Scientist: The target is a bacterial NAD(P)-binding domain-containing protein, with this sequence: MKIGIIGAGNIGAVLALRWSEKGHDVRIANSRGPATLADVARETGATAAEARDTVAGAEVIVVTIPEAKVPNLPKDLFAGVAAGVVVIDTGNYYPRQRDGRIDGIEQGLPESRWVEQQIGRPVVKAFNNIYADHLRNRGKPAGEAGRIALPVAGDDPQAKALVMRLVEEMGFDAVDAGTIDDSWRQQPATPVYTADLDAAGLRAGLQQADPVRKPEWRATDASPGTFDAPA

The starting design is an 80-residue minibinder: MSEEEKDKKYIEKKLKEYLEALKNGESESKATEKFQDDIDKNIKMGQSDAYEIIEELVKKLKGEETKKQVKMLIIVVFVS

Predicted structure:
Amino acid sequence: MKIGIIGAGNIGAVLALRWSEKGHDVRIANSRGPATLADVARETGATAAEARDTVAGAEVIVVTIPEAKVPNLPKDLFAGVAAGVVVIDTGNYYPRQRDGRIDGIEQGLPESRWVEQQIGRPVVKAFNNIYADHLRNRGKPAGEAGRIALPVAGDDPQAKALVMRLVEEMGFDAVDAGTIDDSWRQQPATPVYTADLDAAGLRAGLQQADPVRKPEWRATDASPGTFDAPA
Amino acid sequence: MSEEEKDKKYIEKKLKEYLEALKNGESESKATEKFQDDIDKNIKMGQSDAYEIIEELVKKLKGEETKKQVKMLIIVVFVS
Repeated sequence: MKIGIIGAGNIGAVLALRWSEKGHDVRIANSRGPATLADVARETGATAAEARDTVAGAEVIVVTIPEAKVPNLPKDLFAGVAAGVVVIDTGNYYPRQRDGRIDGIEQGLPESRWVEQQIGRPVVKAFNNIYADHLRNRGKPAGEAGRIALPVAGDDPQAKALVMRLVEEMGFDAVDAGTIDDSWRQQPATPVYTADLDAAGLRAGLQQADPVRKPEWRATDASPGTFDAPA
Repeated sequence: MSEEEKDKKYIEKKLKEYLEALKNGESESKATEKFQDDIDKNIKMGQSDAYEIIEELVKKLKGEETKKQVKMLIIVVFVS
């Protein structure tokens, strides 16, 4: 499968590695250009490319950049991308720690609804709730005890099913986590966030999630609402 | 001293600097960015190895607030 990854942080690099090992044709981009990704490309097996070339002809696109930087993506980046191409959002909102204040999210939008508004496309939220090290190293064969489950939230059942298959291929149990409106259940500080639960534990944790965002994951007056000036 | 031990000591030093910056009123975003930048530029080990070292150091830390601060740092640096 042709997979384009926008972002070469820890999660982006791990996805590039794991999907390249499975024989997918993976391209990866960052904001600085492919020359800055030579080591990542060599270590992962992915091809370093410009963002436009990374999305061109992709069957799956992954947006895996800091939440505050999503509005910096070129407005027309997805204009030539067919409507059936699946976009995965791996992002998390860290207002005090990285992103600054994002008003839409502070006012109650699920993080991935806000991402959809910025990029003008539906997304599937996945891979946001696991340490990169665990995503790299803790996959197990199907049916093995202790296999970690990962939530997959999205509005399009076919897009969600595709992403769930990619999760399973990587060695994790995929759990349908509902729509993007339900995806707050897998956001930071929820029971499933970085908890490495099996499928039964993950389903219970999704049901037990509290919609009130914890104070340490909310903006303060020192976290102004711009992606260029995080507090 | 091995490259691994040099990197471990460097990580430990930068973690202490992070905690001191927060204690002195520096914003979480600035302290986190500096820690991430220092680690990315100066250690030879991979991100998985750095993550494991910091997790072990958290177990040795005293004080629940200090542990909470470092756990939030780990989340921001190593989940995204």

Where does it sit on the target?

Colleague: It covers the target's aromatic Y94, Y131, Y193 and W217, along with polar residues including N10, R96, Q97, D133, H134 and E216. Binder helix 4 supplies most of the hydrophobic contact, while helices 2 and 3 add polar interactions. All structures and binding outcomes here are computational estimates, not measurements.

Scientist: The first round is M72I, in binder helix 4. What happens?

Colleague: Predicted affinity is higher, and this becomes the running best. Both side chains rest against the target's Q97, E216 and W217, so the stiffer, branched isoleucine may simply fit the same spot better.

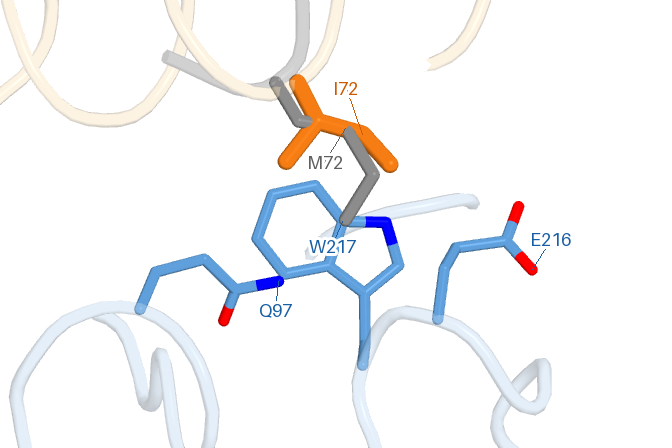
M72I, with the old side chain gray, the new one orange, and target Q97, E216 and W217 blue. In every panel, a dashed line is a polar contact in that particular model; the text goes by what most predictions agree on, which may be fewer bonds.

Scientist: What about E28K, in helix 2?

Colleague: It is predicted to weaken binding greatly and is dropped. Glutamate forms a salt bridge with target R96 and a hydrogen bond to target Q97. Lysine loses both and puts a positive charge beside the arginine, probably repelling it.

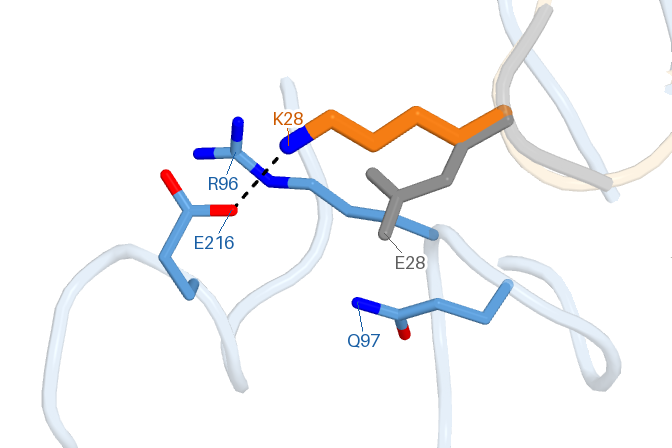
E28K with target R96, Q97 and E216.

Scientist: And F78I, in helix 4?

Colleague: That is computed to be highly unfavorable, so F78 stays. Phenylalanine lies against target Y131 and shares a backbone hydrogen bond with target A132. The isoleucine variant cannot be placed reliably, which leaves the cause uncertain.

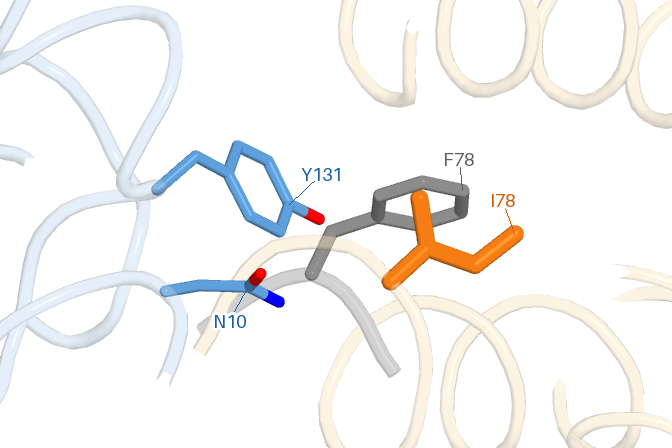
F78I with target N10 and Y131.

Scientist: How does the neighboring mutation, V77L, fare?

Colleague: It is expected to enhance affinity and joins the running best. Valine only grazes target N10, whereas leucine makes a backbone hydrogen bond to it, although binder F78 loses contact with target Y131. Leucine favors helices more than valine does, which may help settle this backbone.

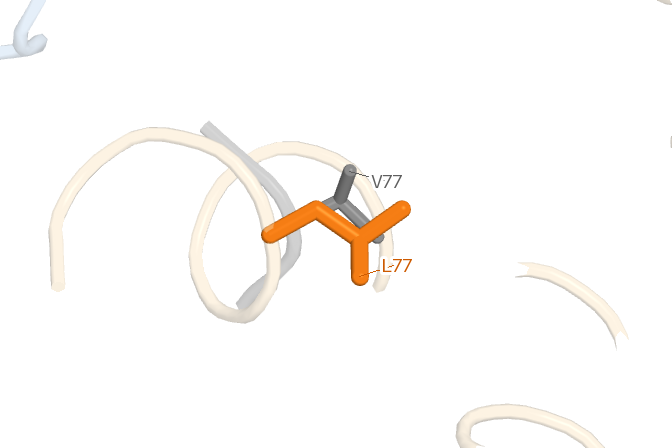
V77L, with no target residue near enough to be drawn.

Scientist: What does E28I do in helix 2?

Colleague: Predicted affinity is lower, so glutamate remains. Isoleucine still touches target R96 and Q97 but forms neither the salt bridge nor the hydrogen bond. It costs less than lysine, plausibly because it adds no repulsion.

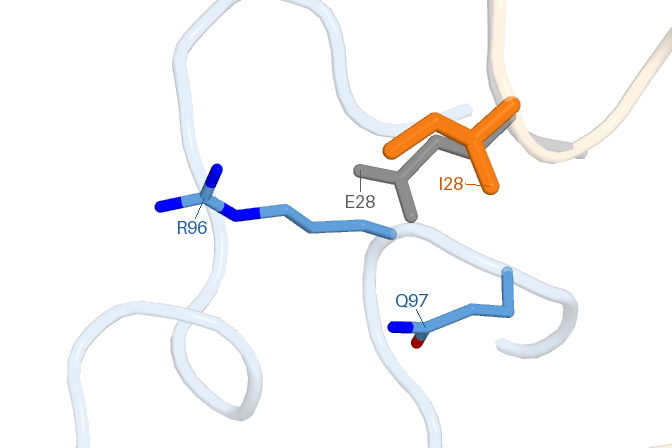
E28I with target R96 and Q97.

Scientist: This round combines E52K+I54L+T66S, across helices 3 and 4. What is the result?

Colleague: The design is expected to be a stronger binder, and all three are carried forward. Binder E52 holds a negative charge near target D133, while K52 just brushes that residue. Positions 54 and 66 have no steady target contact before or after. Elsewhere, binder Q47 gains contact with target N10, and binder S80 meets target I11 and trades a hydrogen bond with target R98 for one with T64. Relief of repulsion is plausible, but no mutation is isolated.

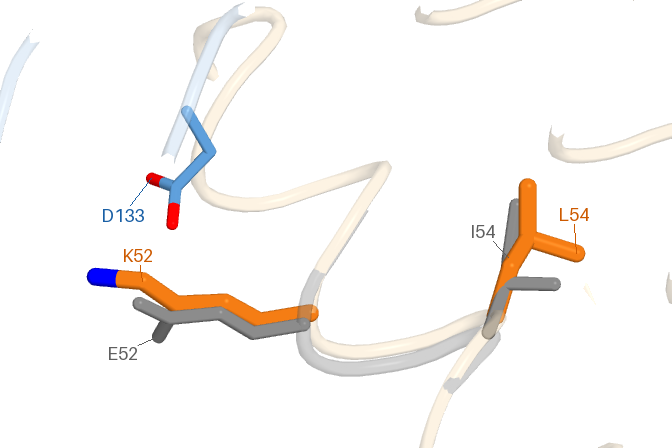
E52K and I54L with target D133.

Scientist: What about I72L, back in helix 4?

Colleague: It is expected to reduce affinity, so I72 stays. Leucine keeps the contacts with target E216 and W217 but loses Q97, suggesting that side-chain shape matters here as well as hydrophobicity.

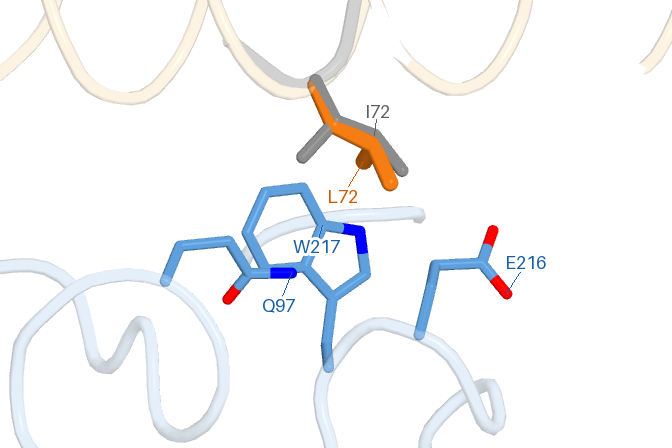
I72L with target Q97, E216 and W217.

Scientist: And F78I again, on the current running best?

Colleague: Predicted affinity is again much lower, and the mutation is discarded. F78 now shows only its backbone hydrogen bond with target A132, and the isoleucine variant again has no dependable placement. The contacts don't explain why this side chain matters so much.

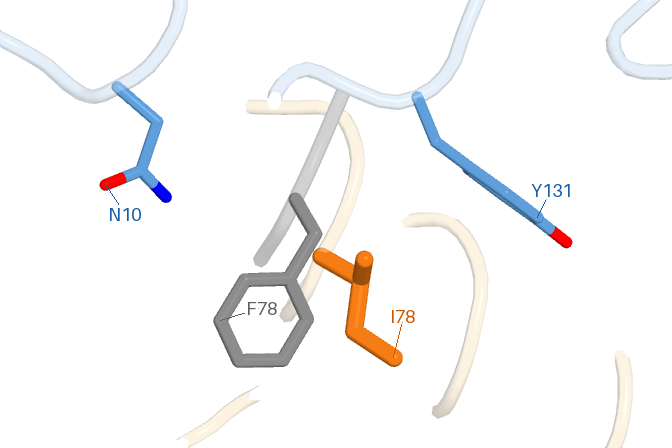
F78I beside target N10 and Y131.

Scientist: How does S29I+K68Y+I72T fare, in helices 2 and 4?

Colleague: The set is computed to be strongly unfavorable and is not kept. I29 retains serine's backbone bond with target R96 and contact with Q97, and also reaches R98, P230 and A231. Y68 leans on target E216, which lysine only skims. However, T72 loses E216, and binder S80 loses its hydrogen bond to target T64 and contact with T90. Added contacts need not help, though the blame can't be divided here.

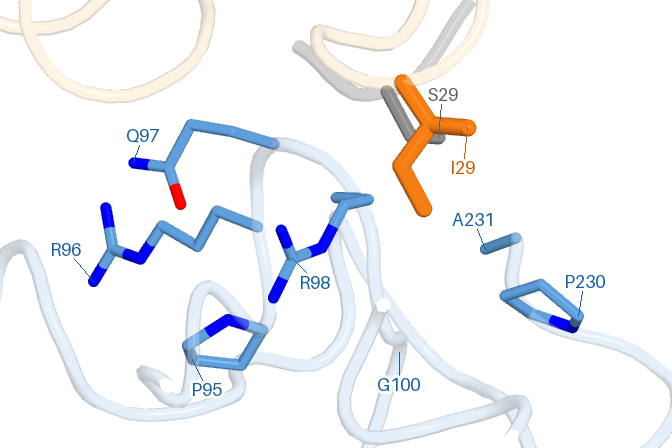
S29I with target residues including R96, Q97, R98, P230 and A231.

Scientist: What happens with T32D, in helix 2?

Colleague: It is predicted to weaken binding sharply, so T32 remains. Either residue makes only glancing contact with target Q97, but binder S80 loses its contact with target I11 and its hydrogen bonds to T64 and T90. The local contacts offer no explanation; aspartate may disturb the helix or how the binder sits.

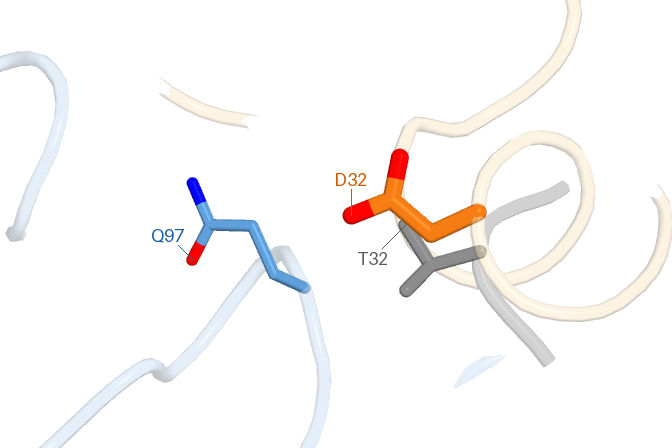
T32D with target Q97.

Scientist: And E3K+S48E+Y51E, in helices 1 and 3?

Colleague: That design is expected to be a far weaker binder and is set aside. Position 3 has no steady target contact either way. E48 loses serine's hydrogen bond to target D133. E51 still touches target Y131 and hydrogen-bonds to H134, but lacks tyrosine's packing against D133 and H134. Other contacts shift too, with binder I75 losing target Y131. Both new glutamates lie near D133, so repulsion is a likely contributor.

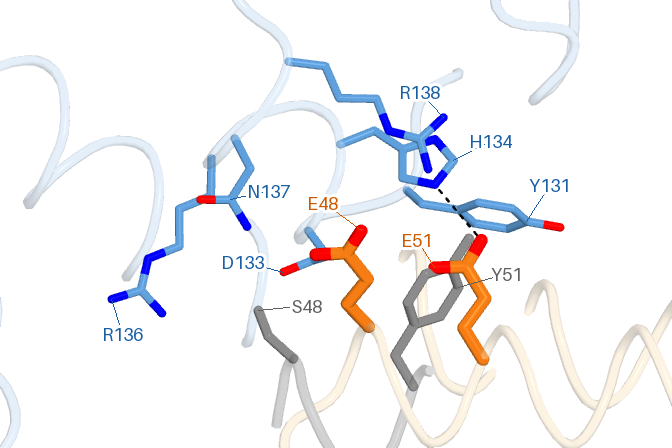
Y51E and S48E with target residues including Y131, D133 and H134.

Scientist: What does V76N do in helix 4?

Colleague: Predicted affinity is lower, and valine stays. Valine nestles against target Y94, Q97 and W217, while asparagine loses W217. A polar amide probably suits this aromatic surface less well.

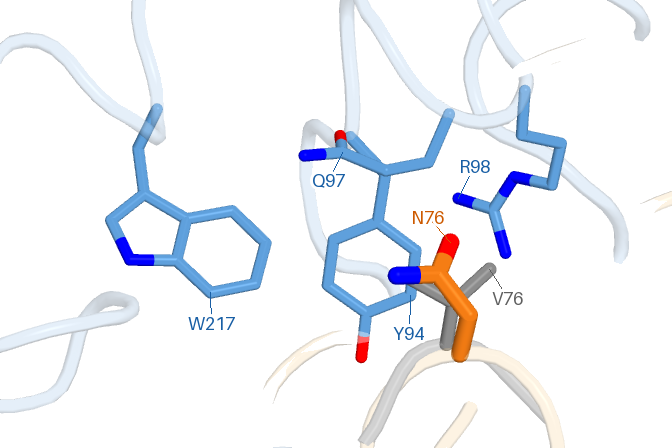
V76N with target Y94, Q97, R98 and W217.

Scientist: What about K30E+E55K+K68E, with charge reversals in helices 2, 3 and 4?

Colleague: Together they are expected to reduce affinity greatly, so none is kept. Position 30 has no lasting target contact, and position 55 only grazes target Y131, before and after. E68 loses lysine's light touch on target E216, perhaps through repulsion. Binder S80 gains a backbone bond with target N10 but loses interactions with I11, T64 and T90. No single reversal can be blamed.

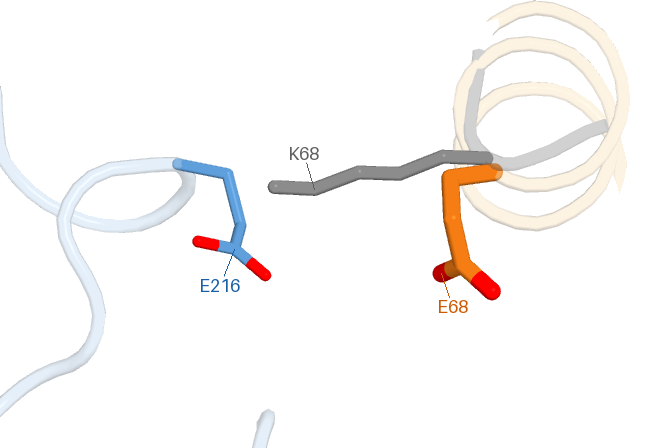
K68E with target E216.

Scientist: How does S29R fare, in helix 2?

Colleague: Predicted affinity is essentially unchanged, and the running best keeps serine. Arginine preserves the backbone hydrogen bond with target R96 and the contact with Q97, and adds P224. A backbone bond needs no particular side chain, which may explain the tolerance.

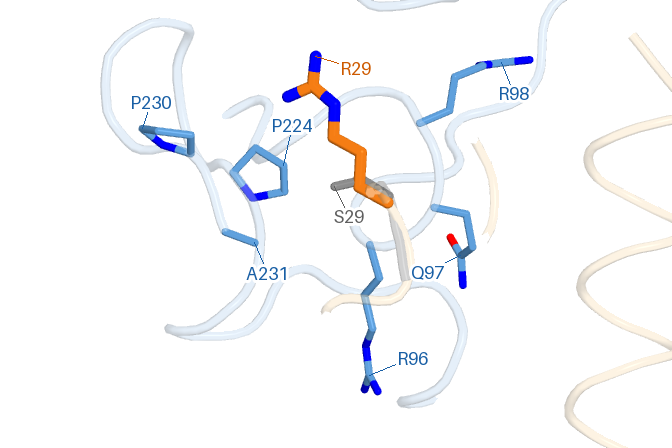
S29R with target residues including R96, Q97 and P224.

Scientist: And Y51F+I53V+I75P, in helices 3 and 4?

Colleague: The combination is computed to be unfavorable and is dropped. F51 keeps the ring contacts but loses the hydrogen bond to target H134, while position 53 has no steady target contact in either form. P75 retains target Y131 and Y193 but loses Y94 and W217, and binder E28 parts from target Q97. Proline may also distort the helix, but these effects can't be separated.

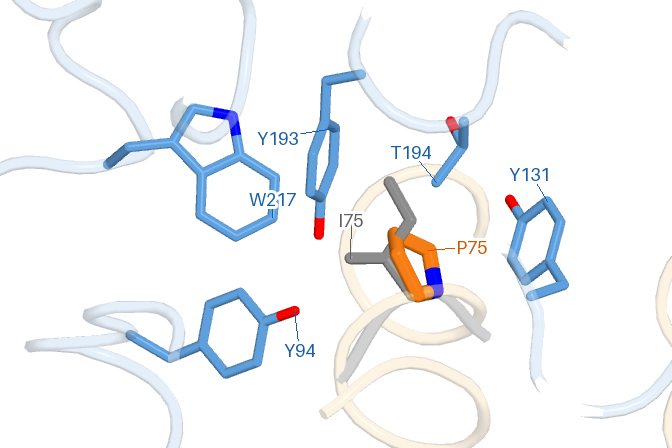
I75P with target Y94, Y131, Y193, T194 and W217.

Scientist: What does K68L do in helix 4?

Colleague: It is predicted to weaken binding, so K68 stays. Both residues only skim target E216, but binder Q47 loses target N10, and binder S80 loses target I11 and T64. Lysine's attraction to E216 may help orient the binder.

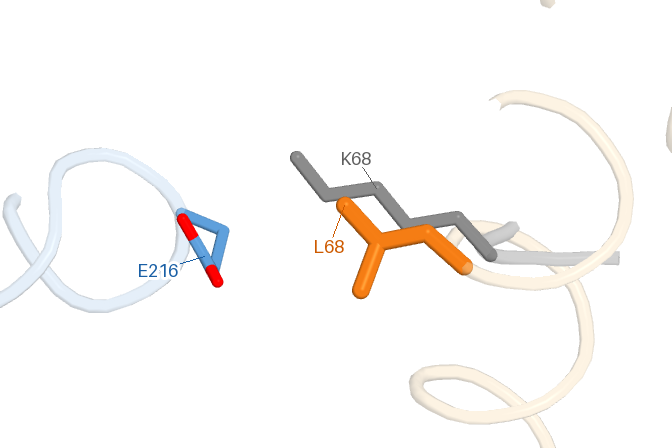
K68L with target E216.

Scientist: Which design is best overall?

Colleague: The one carrying E52K+I54L+T66S+M72I+V77L. Its predicted affinity is far higher than the starting design's, and its interface is modelled with confidence.

Its sequence is: MSEEEKDKKYIEKKLKEYLEALKNGESESKATEKFQDDIDKNIKMGQSDAYKILEELVKKLKGEESKKQVKILIIVLFVS

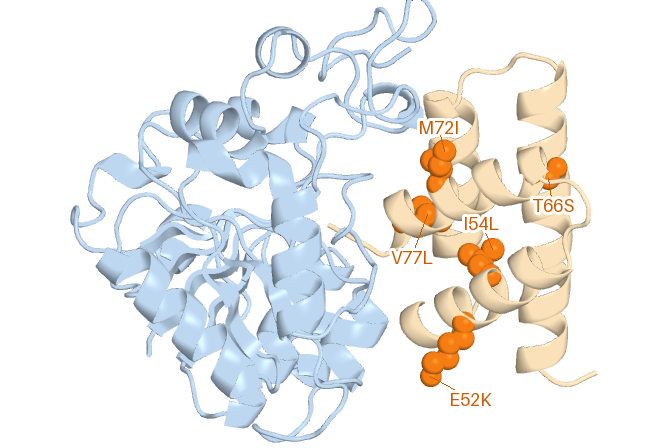
The final complex, with the target pale blue, the binder pale orange, and side chains that differ from the start as orange spheres.

Scientist: So what does this target want from a binder?

Colleague: The predictions favor a hydrophobic helix 4, with binder I72, I74, I75 and V76 covering the target's aromatic residues. They prefer isoleucine to methionine or leucine at 72, leucine to valine at 77, and phenylalanine to isoleucine at 78.

Around that core, they favor binder E28 beside target R96 and Q97, lysine at 68 near target E216, and threonine at 32, while position 29 accepts serine or arginine. The best model also has hydrogen bonds from binder S48, Y51 and S80, though none of those positions is changed alone.

They argue against positive charge beside target R96, asparagine at binder position 76 and aspartate at 32. Less certainly, because the evidence comes from combined mutations, they also disfavor proline at 75 and acidic side chains near target D133 or E216.